A phenylalanine on the face of a helix, with a methionine close by and charged side chains around it, marked the binding site on this target, a VRR-NUC domain-containing protein from Pseudomonadota. The binder was an 86-residue minibinder. All structures and binding effects described here were computed, not measured.

Target sequence: MALSAEQIQYLNRHAPGEAVARVLSELLLNDRDLLGIDANERSITFRFAMYLQRRCADWTVDCEYNRDGTEPKRLGHLELYPDCEDDEAKTVFPDVIVHRRGTRQNHLVLEFKKSTSRVDRQIDLRKLRGYKQQLGYEHALFVEVGTEGRAIITALEWA

Starting binder: SEARVRRAGEAAARRARARGVSADQFQFGYRITVNRGRDKGLSDEYLERLFERVARRIDELGVDNDKQLADLLYQVLDEVVAEANQ

This is the structural model for those sequences.
Amino acid sequence: MALSAEQIQYLNRHAPGEAVARVLSELLLNDRDLLGIDANERSITFRFAMYLQRRCADWTVDCEYNRDGTEPKRLGHLELYPDCEDDEAKTVFPDVIVHRRGTRQNHLVLEFKKSTSRVDRQIDLRKLRGYKQQLGYEHALFVEVGTEGRAIITALEWA
Amino acid sequence: SEARVRRAGEAAARRARARGVSADQFQFGYRITVNRGRDKGLSDEYLERLFERVARRIDELGVDNDKQLADLLYQVLDEVVAEANQ
């Protein structure tokens, strides 16, 4: 199943959206068996990141990369978990990033979720807002992927 | 040392390539695995152990495509991180 025209138009609201749309289409076409068996999100994000790297020669694409310059990436705890009393910054691992390592040139960050996941989407959206506000990512996208039955994209949301 | 990690990674890469896994895919997987291992606190000794295990399992499991390689890398990383925390 391909992306809808509405999904493509939505993605194109941001500069990296065209590349993301092409990579998502590639994932849905080439990796239907991975999506059909409800594989873990790491396997899905690894395949996505590899396809994206091929289309972003001027950038480095990383999966679950935990560095901000030479230091671990951290977000303020209250931004991520507003109902928790712990206010210390937490180490974070963005699912996929497009950046230049060792710099703050942070172009795109993505968080992926399977439609079968029980994790609250608002947690992912809070992470994405934190990446933009605290770590300087220019564009942040949430992607929900259907992994049972039909391989489709079930949600897209720029933060 | 980083040289020992690189040599272990190159040995695993040779086994993967012999089975048809693309060089680009392995290099991407190597980079991601080293970065994530270091972010999880693995020393170069544990990273070397990681890639030695990957090299062995490529043959044992018959890994011959990019999807299987990605799954193996994540599996072995998780195992080695757990061992380092014991």

The binder met that phenylalanine, Phe46, with helices 2 and 4. Each mutant was made from the working design, the best so far, and compared with it.

D66V replaced an aspartate on binder helix 4 that formed a salt bridge with target Arg47. Predicted binding was preserved. The valine lay against target Phe46 and Arg47, so nonpolar contact may have made up for the lost charge pair. The working design stayed as it was.

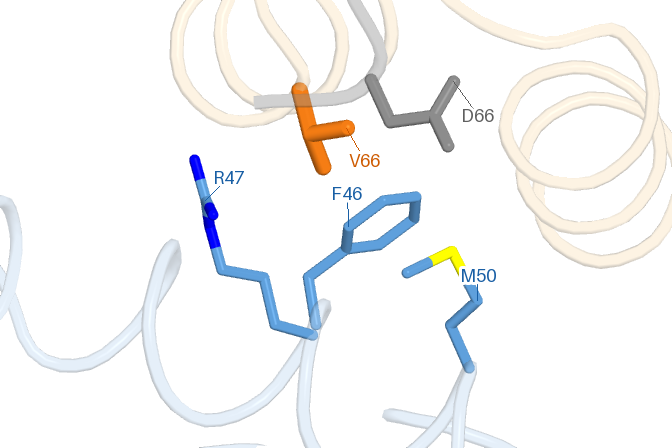
D66V, with the old side chain in gray, the new one in orange, and target Phe46, Arg47 and Met50 in blue. In every panel, a dashed line is a polar contact in that particular model; only those that persist from model to model count as bonds in the text.

D39G removed a helix 2 side chain that paired with target Arg67 and rested on target Phe93. The model showed no net effect on binding, and the substitution was left behind. Glycine only grazed target Asn66 and Phe93, while binder Asn35 gained a hydrogen bond to target Asp62, perhaps offsetting the loss.

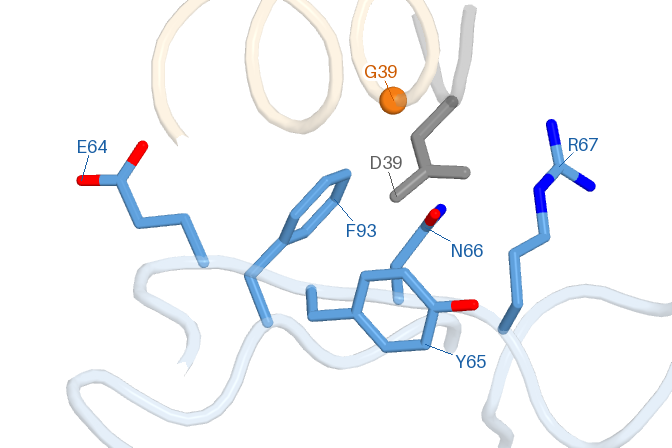
D39G beside target Tyr65, Asn66, Arg67 and Phe93.

I32F put an aromatic ring on helix 2 where isoleucine had fitted against the target strand at Asp62 and Cys63. The mutant was predicted to engage the target worse than the working design did. It could not be placed reliably on the target, so no contacts explain the result, though the ring may have been too bulky.

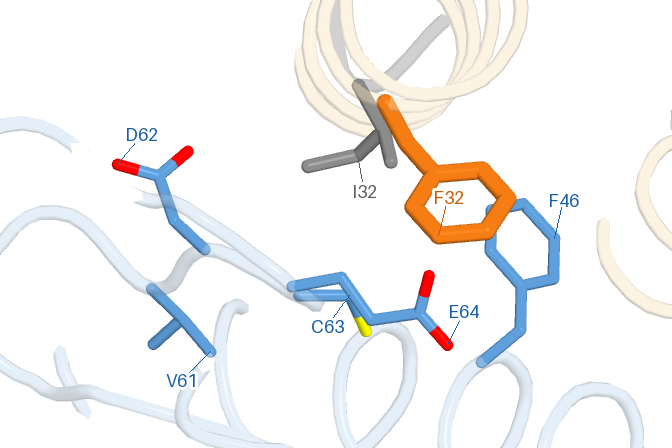
I32F near target Phe46 and the stretch from Val61 to Glu64.

R36A shortened a helix 2 arginine that leaned on target Glu64 and formed a salt bridge with it, but also sat near target Arg42. In silico, the substitution raised affinity, and it entered the working design. Alanine made little contact itself, but binder Lys40 now paired with Glu64, binder Asn35 hydrogen-bonded to target Asp62, and the backbone of binder Arg38 bonded to target Arg67. The likely benefit was relief of repulsion from Arg42 while Glu64 still had a partner.

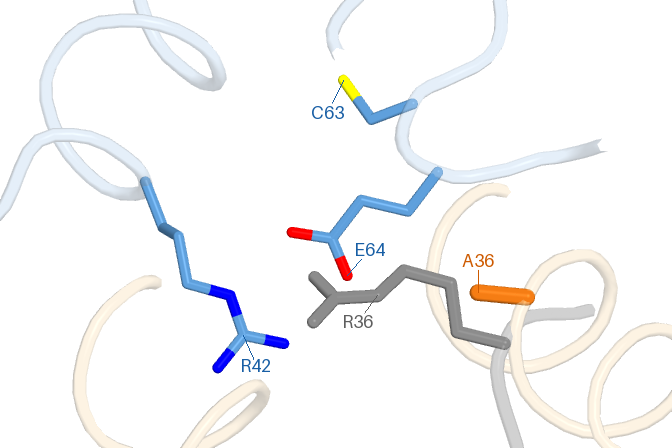
R36A with target Arg42, Cys63 and Glu64.

G29Y placed a large ring at a helix 2 glycine that just brushed target Phe46. Modelled with the target, the mutant seemed a far weaker binder and was dropped. No dependable arrangement of the complex emerged. A glycine with few contacts can still mark a close approach between helices, and tyrosine probably had no room here.

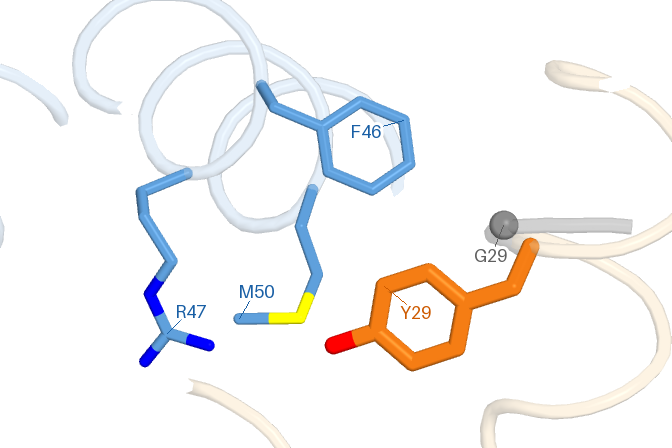
G29Y facing target Phe46, Arg47 and Met50.

D66V was tried again, now alongside R36A, once more removing the salt bridge to target Arg47. Predicted binding was improved, and the substitution was carried forward. Valine settled against target Arg47 and Met50, while binder Gln25 lost its contact with Met50. This different nonpolar seating may explain why a substitution that was neutral in one background helped in another.

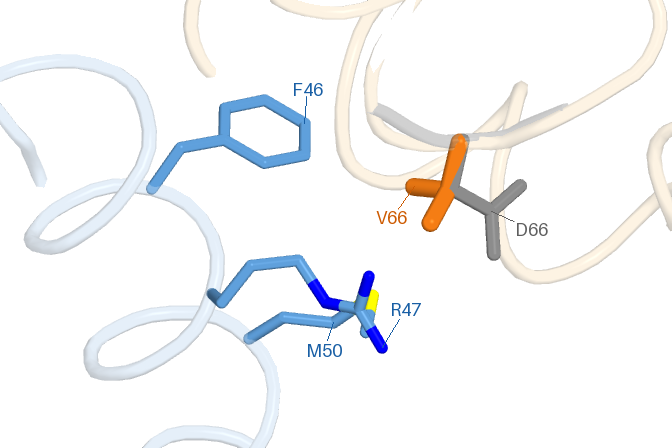
D66V in the R36A background, with target Phe46, Arg47 and Met50.

D39A trimmed a binder aspartate that by now lay along the target loop from Tyr65 to Arg67, hydrogen-bonding to its backbone and pairing with the arginine. Computed binding was enhanced, and the working design took on the substitution. Alanine kept the contact with Tyr65 and the bond from its own backbone to Arg67. It favors a helix and avoids the cost of stripping water from a carboxylate, which may have outweighed the lost polar bonds. Glycine, neutral in the earlier background, lacked both the methyl group and the helical preference.

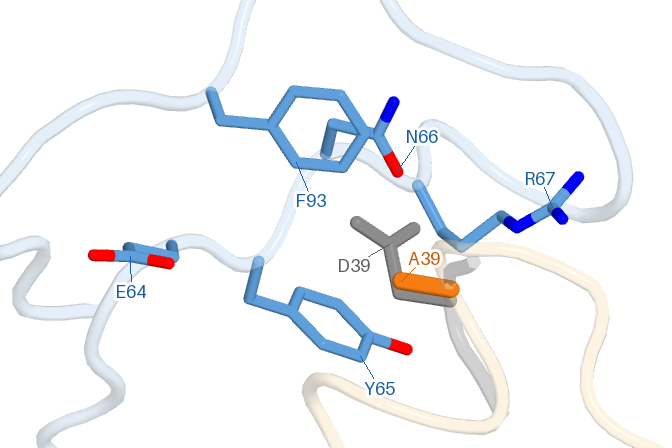
D39A beside target Tyr65, Asn66, Arg67 and Phe93.

K67R exchanged one basic residue for another on helix 4, where lysine touched target Leu34. With it in place, the modelled binder engaged the target about as well as before, and lysine stayed. Arginine also lay on Leu34, suggesting that either long side chain could supply this contact.

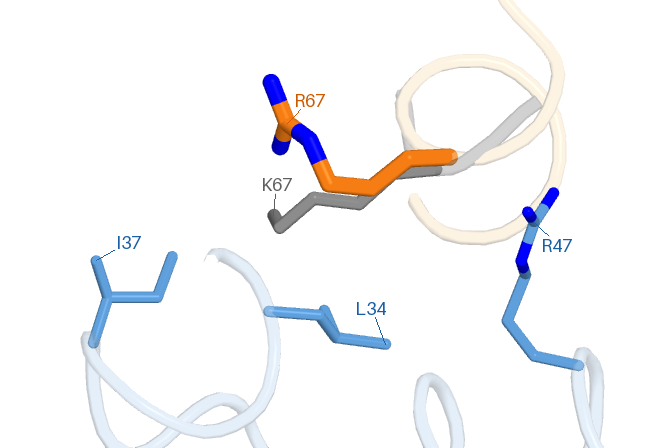
K67R near target Leu34, Ile37 and Arg47.

F28Y added a hydroxyl to a helix 2 ring nestled among target Phe46, Ala49, Met50 and Gln53. The calculation indicated a large fall in affinity, so phenylalanine remained. Tyrosine kept those neighbors and even added hydrogen bonds to the backbone of target Ala49 and Val61, so the contacts alone do not account for the loss. Burying a hydroxyl in a snug, largely nonpolar pocket may have cost more than the bonds repaid.

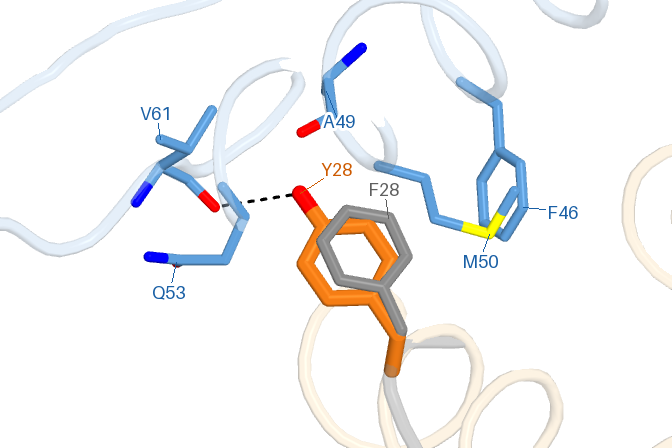
F28Y among target Phe46, Ala49, Met50, Gln53 and Val61.

A36K returned a positive charge to a binder position where alanine scarcely reached target Cys63 and Glu64. In the modelled complex the mutant appeared to bind much more weakly, and it was set aside. The new lysine paired with Glu64, but binder Lys40 lost that partner and binder Ala39 came away from target Tyr65. Like arginine before it, a long cation here seemed to compete with Lys40.

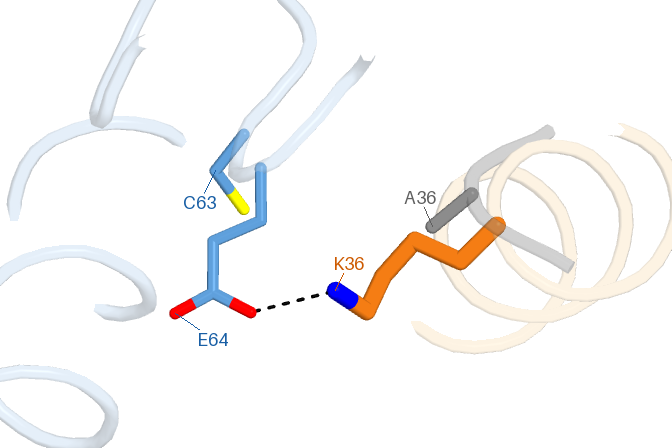
A36K with target Cys63 and Glu64.

A70G removed a helix 4 methyl group that rested on target Phe46. Binding was predicted to hold about level, and alanine was retained. Glycine hardly met the ring, which suggests that the methyl contributed little while binder Phe28 and Tyr74 also covered Phe46.

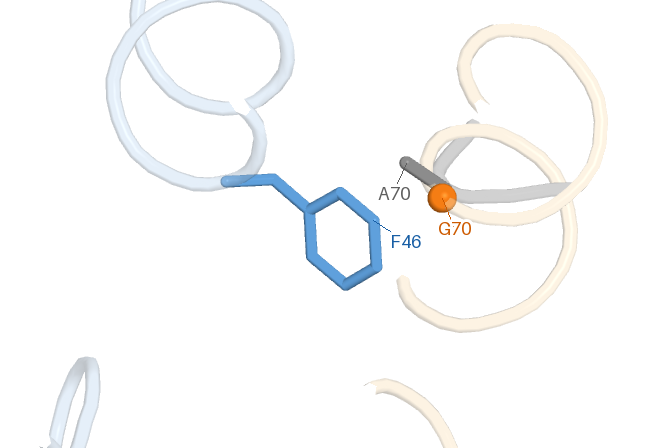
A70G opposite target Phe46.

D78E lengthened the helix 4 acid that formed a salt bridge with target Arg42. What followed in the model was severe impairment of binding, and the mutant was discarded. Glutamate kept the bridge and lay against Arg42, but that arginine was now close to binder Lys40. The extra methylene may have shifted the charge network enough to bring back repulsion.

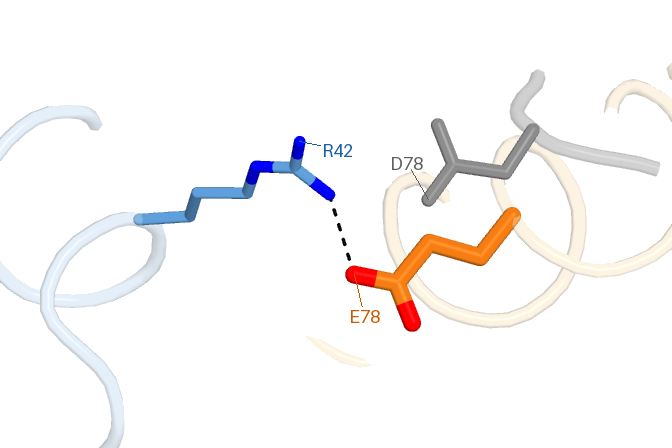
D78E with target Arg42.

R31H replaced a helix 2 arginine that paired with target Asp62 and hydrogen-bonded to target Gln53 and the Val61 backbone. The mutant was expected to engage the target as well as the working design, which was left unchanged. Histidine gave up those bonds and merely skimmed target Arg101. The contacts do not explain this tolerance, although polar bonds that compete with water often yield little net energy.

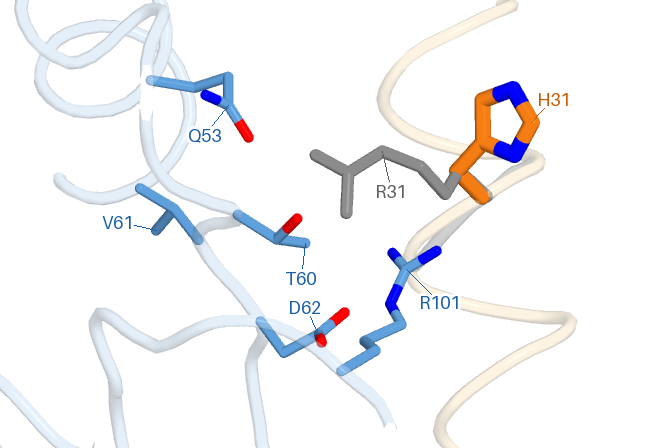
R31H near target Gln53, Val61, Asp62 and Arg101.

V66F enlarged the binder valine seated on target Arg47 and Met50. Computed affinity dropped sharply, and valine was kept. Phenylalanine touched the same residues plus target Phe46, which binder Ile32 now reached as well. More contact did not bring a better prediction, possibly because the ring crowded the packing around Phe46.

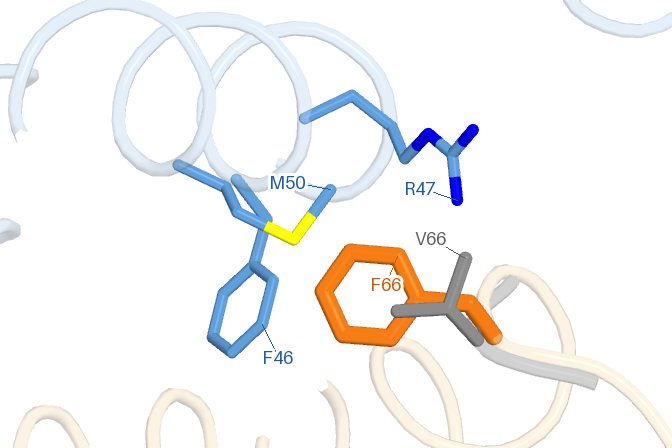
V66F against target Phe46, Arg47 and Met50.

I32M put a flexible, unbranched side chain where binder isoleucine met target Asp62 and Cys63. Modelled in complex, the mutant seemed no different as a binder and was not adopted. Methionine contacted target Phe46 and Cys63, and binder Gln25 regained target Met50. A pliable chain could presumably adapt to a space that had not suited the rigid ring of I32F.

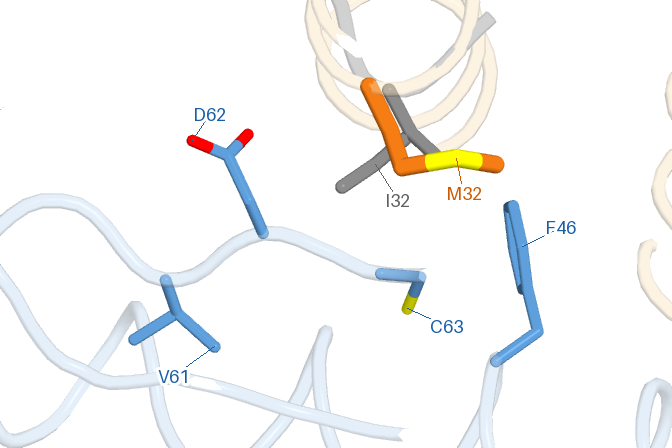
I32M with target Phe46, Val61, Asp62 and Cys63.

The best design overall was R36A/D39A/D66V. Its predicted binding was far better than that of the start, and its interface was modelled with confidence.

Final binder: SEARVRRAGEAAARRARARGVSADQFQFGYRITVNAGRAKGLSDEYLERLFERVARRIDELGVDNVKQLADLLYQVLDEVVAEANQ

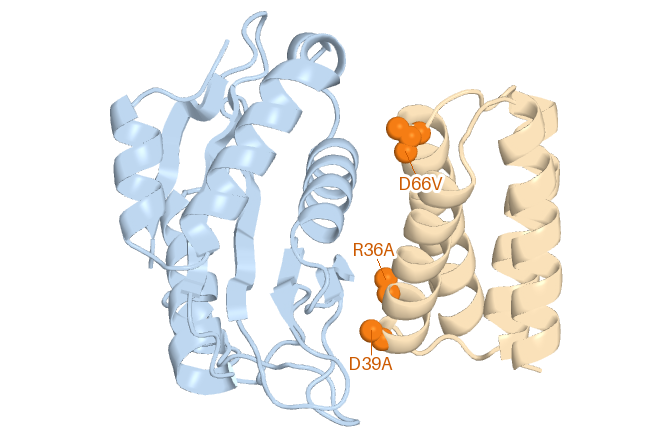
The whole final complex, with the target in pale blue, the binder in pale orange and the R36A/D39A/D66V side chains as orange spheres.

The predictions favored a closely fitted nonpolar center over target Phe46 and Met50. On the binder, that meant phenylalanine at 28, a compact valine at 66 and glycine at 29, with isoleucine or methionine at 32 beside the target strand. Binder Tyr74 also covered Phe46, and binder Asp71 bonded to target Ser43, though neither was varied. At the charged edge, the models preferred alanine at binder positions 36 and 39, leaving Lys40 to pair with target Glu64, and the shorter acid, aspartate, at 78 opposite target Arg42. Binder positions 31, 67 and 70 tolerated the substitutions tried.

The predictions argued against aromatic rings at binder positions 29, 32 and 66, a hydroxyl on the ring at 28, a long positive side chain at 36 and glutamate at 78. On this target they favored good fit and well-separated like charges over additional contacts.